# Side-chain swaps in a minibinder against a bacterial NYN domain-containing protein

The target was a bacterial NYN domain-containing protein.

Target sequence: MPQRARYLIVDGHSVIFAWPELRKLHARRSSLAREALIKQLRDYQDWTGVRVVVVFDGKGRKVEATSGPAEVQVFYSRTGQTADAIIERLASKYAKRFELMVATSDSMEAETVAACGAEWISPEALRGLVSSTRRN

Starting binder sequence: DLVKEAERAFENLKKMESPEDKEIYGFISFSALADEAKAKGGKEGKRELREIEKLYREFLKYLEEAYRNQ

Structure prediction before any mutation:
């Protein structure tokens, strides 16, 4: 069986508010929390080969190409859209073609993406996963 | 200009090595830009949406080639 590409789709807001260190950074400045999260997820991507996409609520941002290893892809929803909607659309389209894991604290979103065939992980469990990868 | 952003996204996607990455990231990028054009509305938003949808169809054809050549 060919190995399907593995993707981790992260509801950025869910994770920032679930991780105490990121929530503290966010209280100072939201960009600090986002940058810290992205850095840790990049380390996870580099160590595991799992491809990471982070979705934040906010104004849309374009994906920038890189010339080297793929960077963590960061996406911002438009005003009036939510990260949930983007994540659910992605799961609906691709959960059967790719191994998708979705990190979110929203129980309704978790149920929706699981119904599409994606795997769910809590932000708390993700924190443990990312931390244990660093040690090895 | 959302159309120029879509064109740049397409060019950036071409630089990725993995067809799977191109597909996933392309879907996110093009759908977000299409949503933004829809939200803008009016004559300009409708024009941008049509052009973005055209670019996405071109991207899907490109994507088929990328999978074929891996």
């Amino acid at each position: 069986m060919p190995q399907r590409a593995r993707y981790l789709i992260v509801d950025g807001h869910s994770v920032i508010f679930a991780w105490p260190e990121l929530r503290k950074l966010h209280a100072r400045r939201s960009s600090l929390a986002r940058e810290a999260l992205i850095k840790q997820l990049r380390d996870y991507q580099d160590w595991t080969g799992v491809r990471v996409v982070v979705v934040f609520d906010g104004k849309g941002r374009k994906v920038e190409a890189t010339s080297g290893p793929a960077e963590v892809q960061v996406f911002y929803s438009r005003t009036g859209q939510t990260a949930d909607a983007i994540i659910e659309r992605l799961a609906s389209k691709y959960a059967k073609r790719f191994e998708l894991m979705v990190a979110t604290s929203d129980s309704m979103e978790a149920e929706t993406v699981a119904a599409c065939g994606a795997e769910w992980i809590s932000p708390e469990a993700l924190r443990g996963l990312v931390s244990s990868t660093r040690r090895n | 200009d959302l159309v120029k952003e879509a064109e740049r996204a397409f060019e950036n996607l071409k630089k990725m090595e993995s067809p799977e990455d191109k597909e996933i990231y392309g879907f996110i990028s093009f759908s977000a830009l299409a949503d933004e054009a829809k939200a803008k509305g009016g004559k300009e938003g409708k024009r941008e949406l049509r052009e973005i949808e055209k670019l996405y169809r071109e991207f899907l054809k490109y994507l088929e080639e990328a999978y074929r050549n891996q």

All structures and binding effects described here were computed, and none was measured.

Step 1. The first swap was F to M at position 27, in the binder's second helix, where the ring lay against target R89, L90, K93 and Y94. The variant scored far below the starting design. The model could not place it reliably, so there were no new contacts to examine. A flexible methionine probably covered this patch less well than a broad, rigid ring.

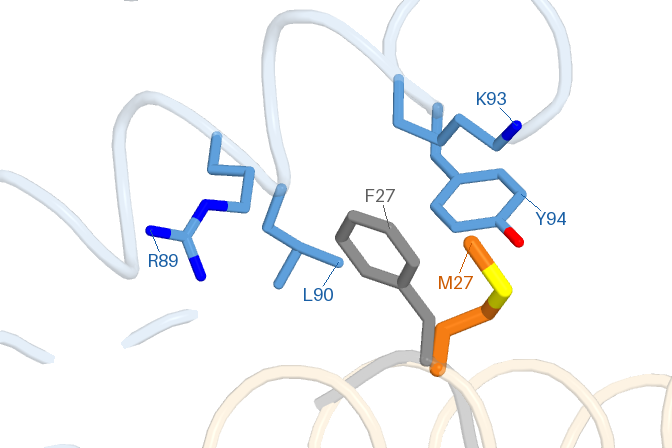
F to M at position 27, overlaid on the earlier pose, with the old side chain gray, the new one orange and target R89, L90, K93 and Y94 blue. These views use one predicted model apiece and draw its polar contacts as dashes; the description keeps to bonds found in a majority of the models.

Step 2. E to L at position 23 replaced a second-helix glutamate that touched target Y94 and F98, hydrogen-bonded to Y94 and formed a salt bridge with R97. By the model, this variant was much less likely to bind than the starting design. No dependable pose emerged. Leucine's side chain can make neither polar interaction, which plausibly explained the loss.

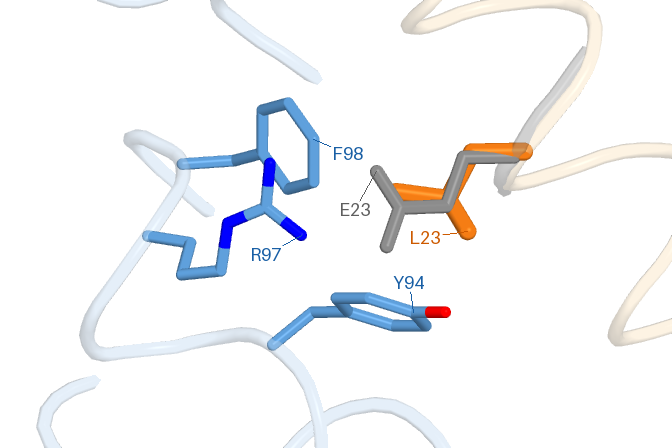
E to L at position 23, overlaid on the earlier pose, with target Y94, R97 and F98.

Step 3. Three swaps came together in the second helix: Y to N at position 25, I to A at position 28 and A to I at position 32. Binder Y25 had touched target Y7, V53 and Q73, I28 had rested on target F75 and L90, and A32 had only grazed target R78. The modelled interaction became much weaker. The binder shifted, with N25 hydrogen-bonding to target K93, A28 meeting target Y94 and I32 meeting target F98, while binder E23 lost its hydrogen bond. Shrinking two packing residues may have unseated the helix, though no swap was tested alone.

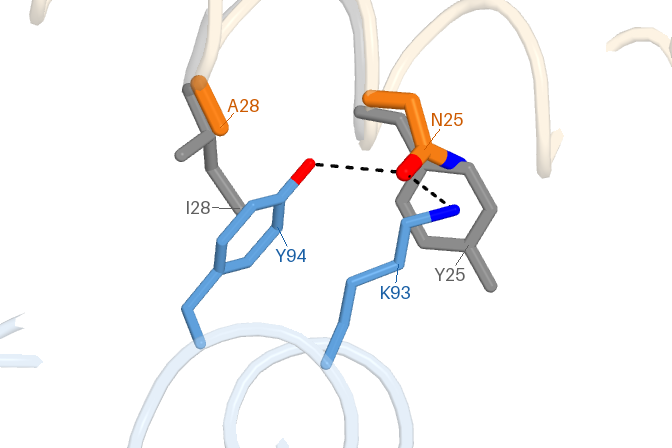
Y to N at position 25 and I to A at position 28 near target K93 and Y94, with the old binder overlaid on the new pose.

Step 4. This step combined R to E at position 8 and N to E at position 12, both in the first helix, with I to K at position 28. Binder R8 had no lasting contact, N12 touched target A65, and I28 sat on target F75 and L90. The result scored far below the starting design and had no trustworthy pose. A charge facing two hydrophobic residues was a likely cause, although the new glutamates could have contributed.

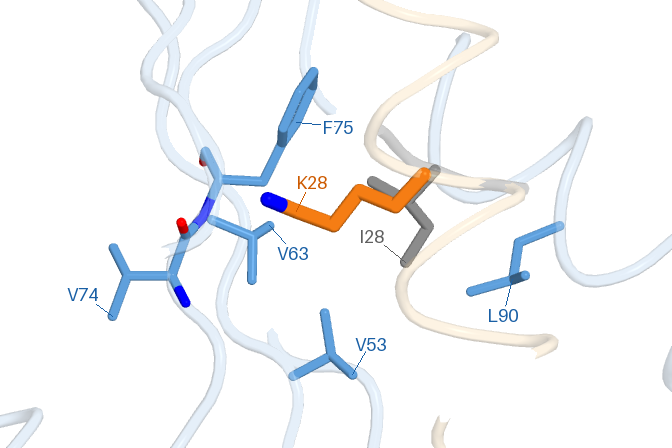
I to K at position 28, overlaid on the earlier pose, with target residues including V53, F75 and L90.

Step 5. The swaps were I to L at position 24, Y to S at position 25 and, in the third helix, Y to E at position 67. Binder I24 had nestled among target Y7, L90, Y94 and F98, Y25 had covered target Y7, V53 and Q73, and Y67 had hydrogen-bonded to target R97. The modelled interaction weakened. L24 kept its predecessor's partners except target Y94, S25 made only a hydrogen bond to target Q73, and E67 found no stable partner. Binder E23 also lost its bond to target Y94. Reduced packing and lost hydrogen bonds may both have mattered.

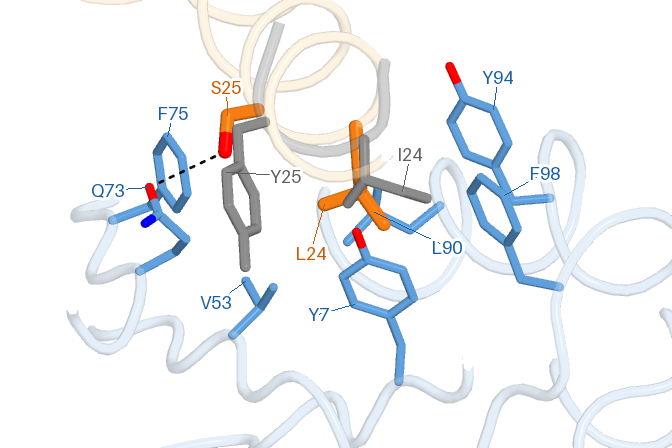
I to L at position 24 and Y to S at position 25, with target residues including Y7, Q73 and Y94.

Step 6. M to W at position 16 accompanied I to F at position 24 and I to K at position 28. Binder M16, in a loop, only brushed target Q73, whereas the isoleucines together covered target Y7, F75, L90, Y94 and F98. Binding became far less likely by the model, and the starting design remained the current lead. Without a reliable pose the cause was uncertain, but added bulk and charge on this hydrophobic surface were reasonable suspects.

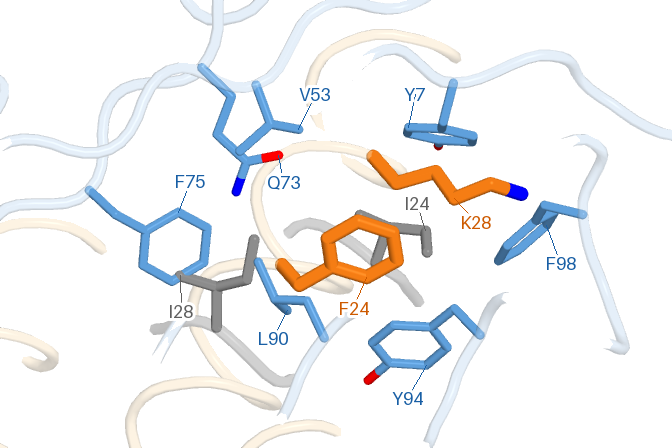
I to F at position 24 and I to K at position 28, with target residues including Y7, F75, L90 and F98.

Step 7. L to E at position 60 changed a third-helix residue that had no persistent contact with the target. The variant scored above the starting design and became the current lead, so E60 was carried forward. The glutamate made no persistent contact either, and the interface therefore did not explain the gain.

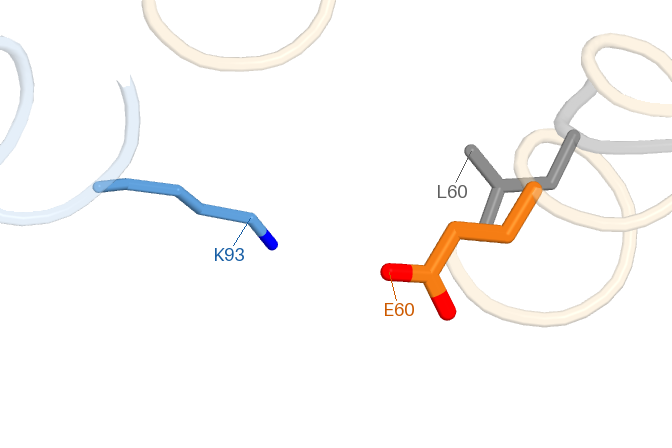
L to E at position 60, with target K93.

Step 8. Next came I to A at position 24, S to I at position 31 and E to D at position 36, all in the second helix. Binder I24 had contacted target Y7, L90, Y94 and F98, S31 had skimmed target Q81 and R89, and E36 had formed a salt bridge with target R78. The modelled interaction was far weaker than the current lead's, with no convincing pose. Alanine may have left a hydrophobic gap, and the shorter aspartate may have reached the arginine poorly, but the three effects could not be separated.

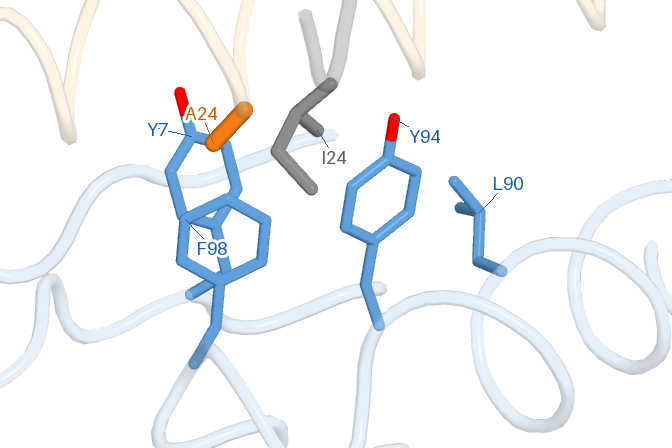
I to A at position 24, with target Y7, L90, Y94 and F98.

Step 9. E to L at position 23 was tried again, now alongside E60, removing the glutamate that engaged target Y94, R97 and F98. It scored far below the current lead. This time the pose could be examined: L23 still touched target Y94 and F98, but the hydrogen bond and salt bridge were gone, and binder I24 and Y25 lost some of their original packing. Hydrophobic contact alone seemed insufficient at this position.

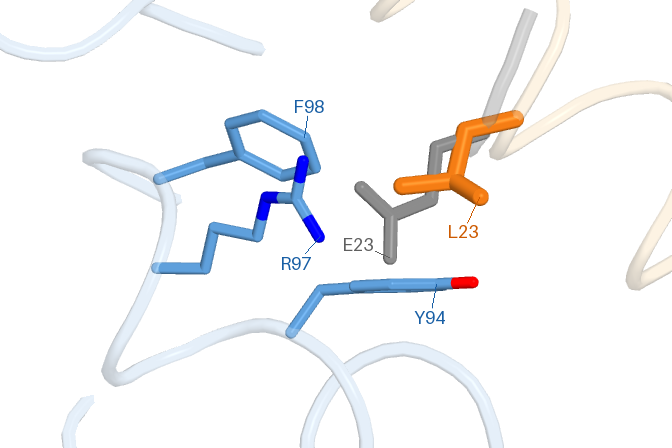
E to L at position 23, with target Y94, R97 and F98.

Step 10. M to F at position 16 replaced the loop methionine that scarcely reached target Q73. The modelled interaction became much stronger, and this variant took over as the current lead. F16 lay against target G68, P69 and Q73. Elsewhere, binder E5 switched its salt bridge from target K62 to R78, and binder D35 lost a hydrogen bond to target Q81. Flat rings often pack well against proline and the exposed backbone at glycine, which probably gave the binder a foothold on this target loop.

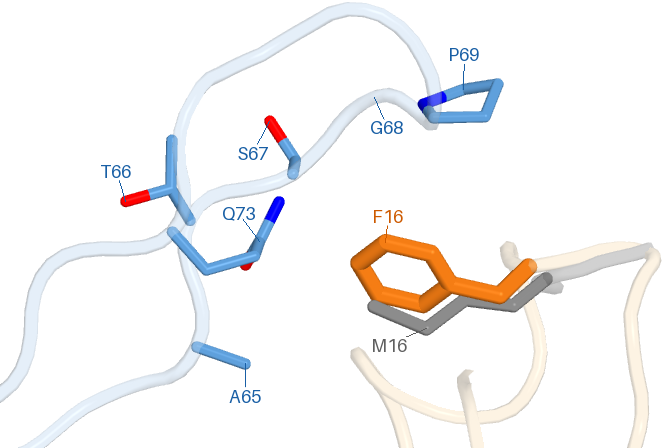
M to F at position 16, with the target stretch from A65 to P69 and target Q73.

Step 11. I to W at position 24 enlarged the residue lying among target Y7, L90, Y94 and F98. The model rated the variant less likely to bind than the current lead. W24 kept those partners and also reached target I9, V53 and L100, but binder Y25 lost contact with target Y7, and binder A32 with target V63. The large ring may have gained its contacts at the expense of the rest of the helix's fit.

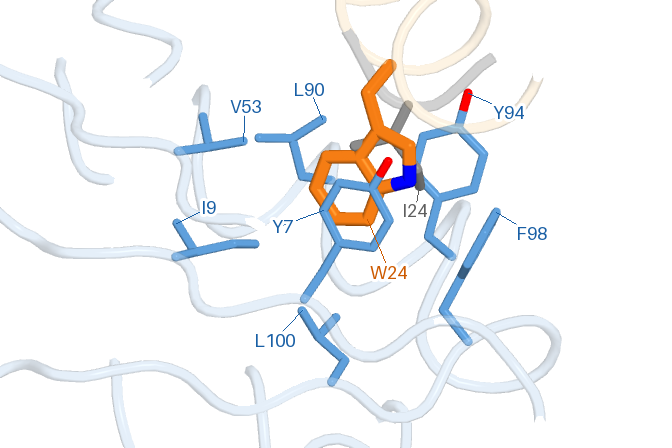
I to W at position 24, with target Y7, I9, V53, L90, Y94, F98 and L100.

Step 12. This step joined Y to L at position 25, S to M at position 31 and A to I at position 32. Binder Y25 had touched target Y7, V53 and Q73, S31 had grazed target R89, and A32 had met target V63. The combination scored above the current lead, and all three swaps were kept. L25 rested on target Q73 and F75, and M31 on target I86 and R89. I32 contacted target F75, R78 and I86, with a backbone hydrogen bond to Q81. New hydrophobic coverage around target F75 and I86 probably outweighed the contacts lost between binder I24 and target L90 and between binder F27 and target R89. No single swap could be credited.

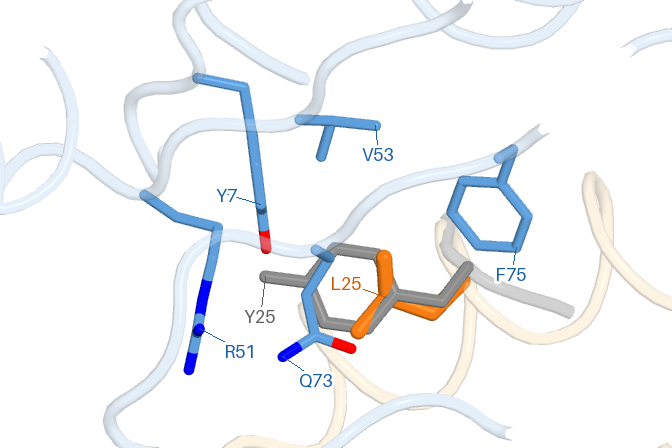
Y to L at position 25, with target Y7, R51, V53, Q73 and F75.

Step 13. F to Y at position 16 added a hydroxyl to the ring that now touched target R51, P69 and Q73. The modelled interaction was essentially unchanged, and F16 stayed. Y16 packed against target P69 and Q73 and hydrogen-bonded to Q73 and the backbone of S67. Those bonds may only have repaid the cost of taking the hydroxyl out of water.

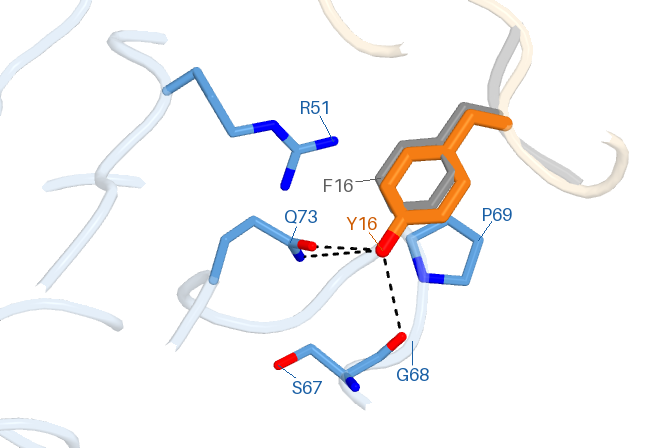
F to Y at position 16, with target R51, S67, G68, P69 and Q73.

Step 14. F to W at position 27 widened the ring resting on target L90, K93 and Y94. The variant scored about level with the current lead and was not kept. W27 held those contacts and added target R89. Binder I24 regained target L90, while binder D35 lost target Q81. Together with step 1, this suggested that the patch favored an aromatic face and had room for either ring.

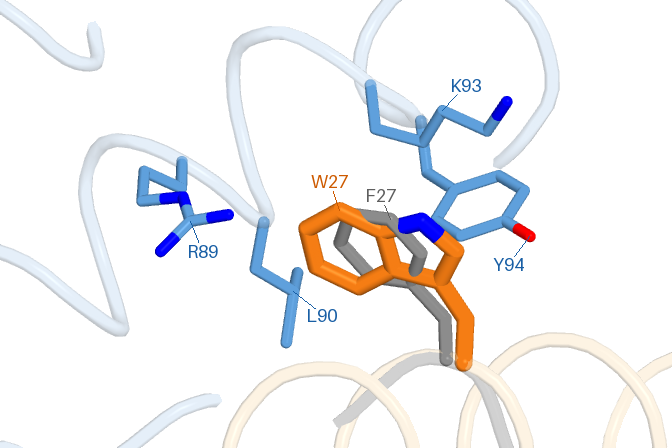
F to W at position 27, with target R89, L90, K93 and Y94.

Step 15. I to H at position 24 put a polar ring where isoleucine touched target Y7, Y94 and F98. By the model, binding was much less likely. H24 hydrogen-bonded to target Y7 and touched Y7 and F98, but the binder moved, and its E20 and D21 lost their backbone hydrogen bonds to target Y7. Histidine probably suited this hydrophobic hollow poorly, and new contacts elsewhere did not appear to compensate.

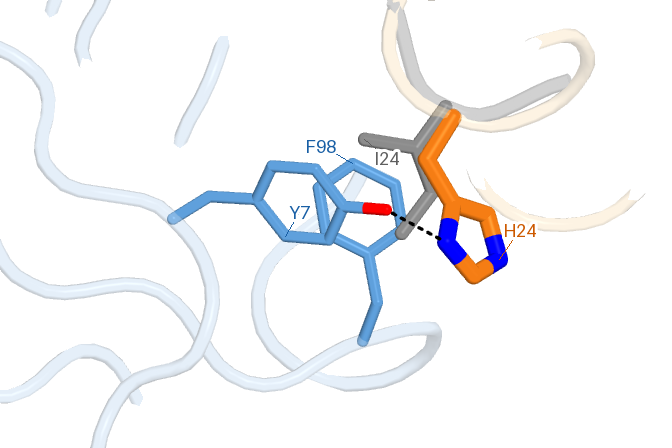
I to H at position 24 near target Y7 and F98, with the old binder overlaid on the new pose.

Step 16. The swaps were I to L at position 24, I to L at position 28 and E to K at position 53. Binder I24 had touched target Y7, Y94 and F98, I28 had touched target F75 and L90, and E53, in the third helix, had no regular partner. Predicted binding was about as likely as before, so the current lead stood. L24 exchanged target Y94 for L90, L28 kept the same partners, and K53 stayed unengaged. Leucine apparently preserved enough of isoleucine's size and hydrophobicity, hinting that the other swaps drove the loss in step 5.

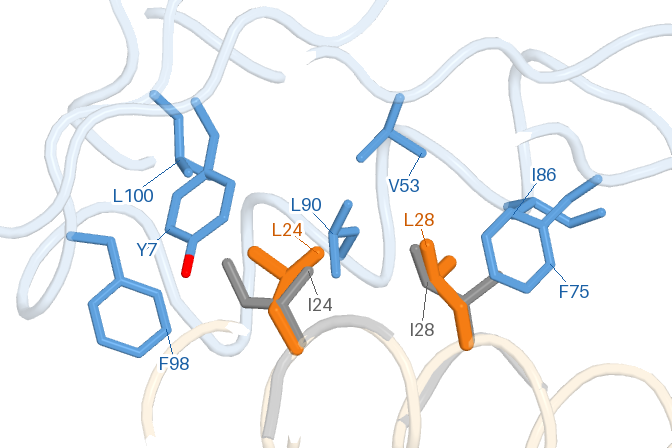
I to L at positions 24 and 28, with target residues including Y7, F75, L90 and F98.

Step 17. F to H at position 16 placed a smaller, more polar ring where phenylalanine met target R51, P69 and Q73. The variant scored roughly even with the current lead, which was retained. H16 kept only target P69, while binder R8 gained a salt bridge with target E64 and binder D21 gained packing against target Y7. A ring against the proline may have been the main requirement here.

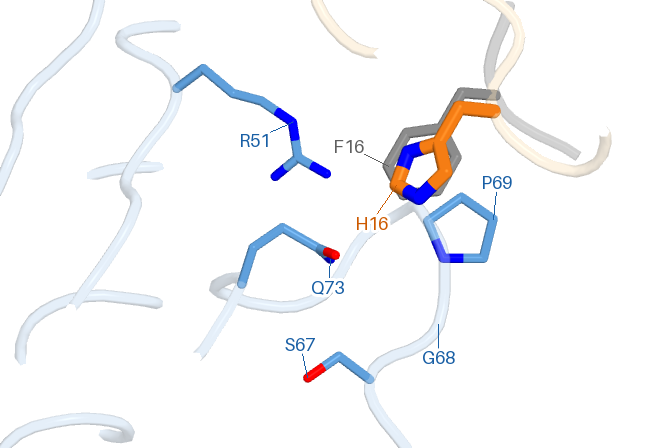
F to H at position 16, with target R51, S67, G68, P69 and Q73.

Step 18. D to E at position 35 lengthened a second-helix acid that touched target Q81 and formed a salt bridge with R89. The modelled interaction held steady, and D35 remained. E35 made the same contacts, presumably because the flexible arginine could accommodate either length.

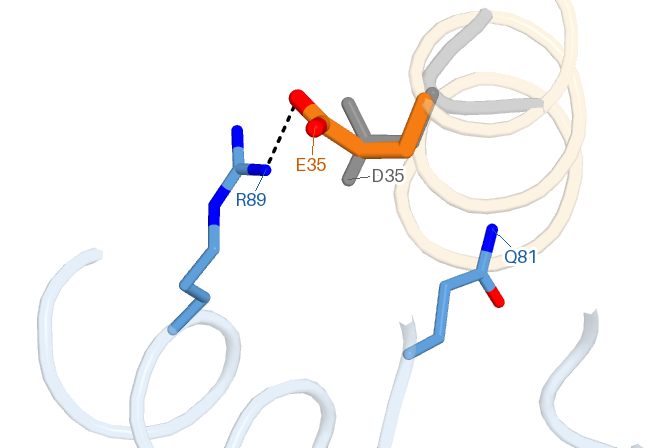
D to E at position 35, with target Q81 and R89.

Step 19. I to V at position 24 came with F to L at position 27 and Y to W at position 67. Binder I24 had contacted target Y7, Y94 and F98, F27 had covered target L90, K93 and Y94, and Y67 had lightly brushed target R97 and F98. The variant scored below the current lead. V24 kept the same partners, but L27 reached only target Y94, and W67 hardly met target R97. Binder I32 and D35 also lost their hold on target Q81. Losing the ring at position 27 was a plausible cause, though it was not isolated here.

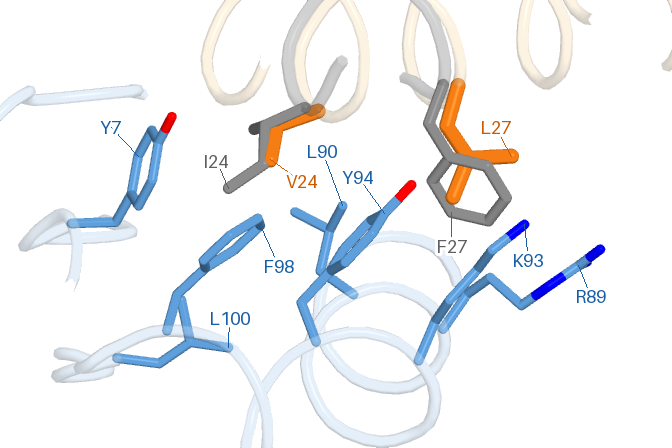
I to V at position 24 and F to L at position 27, with target residues including Y7, L90, K93 and Y94.

The best design was the one from step 12, which scored far above the start and had a confidently predicted interface. It carried M to F at position 16, Y to L at position 25, S to M at position 31, A to I at position 32 and L to E at position 60.

Final binder sequence: DLVKEAERAFENLKKFESPEDKEILGFISFMILADEAKAKGGKEGKRELREIEKLYREFEKYLEEAYRNQ

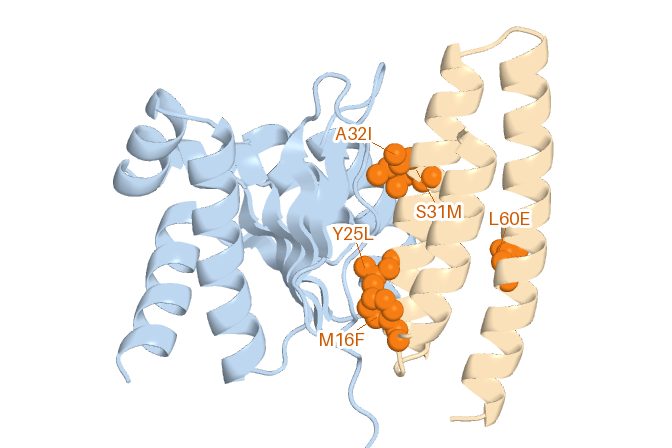
The final complex, with the target pale blue, the binder pale orange and the side chains that differ from the start as orange spheres.

The predictions favored a binder whose second helix laid a hydrophobic face across target Y7, F75, I86, L90, Y94 and F98. That meant isoleucine or leucine at binder positions 24 and 28, phenylalanine or tryptophan at 27, and L25, M31 and I32 as a group. At loop position 16, they favored a ring against target P69, with phenylalanine, tyrosine and histidine faring alike. E60 also helped, for no visible reason.

Acidic binder residues bordered this face. E23 paired with target Y94 and R97, D21 with target R51, either acid at position 35 with target R89, and E5 and E36 with target R78, while binder E20 and D21 made backbone hydrogen bonds to target Y7. The predictions disfavored leucine at binder position 23, methionine at 27, and a polar or oversized ring at 24. Combinations with lysine at 28, or alanine at 24 or 28, also fared poorly. Extra contacts alone were no guarantee of stronger predicted binding, especially when they disturbed the seating of the helix.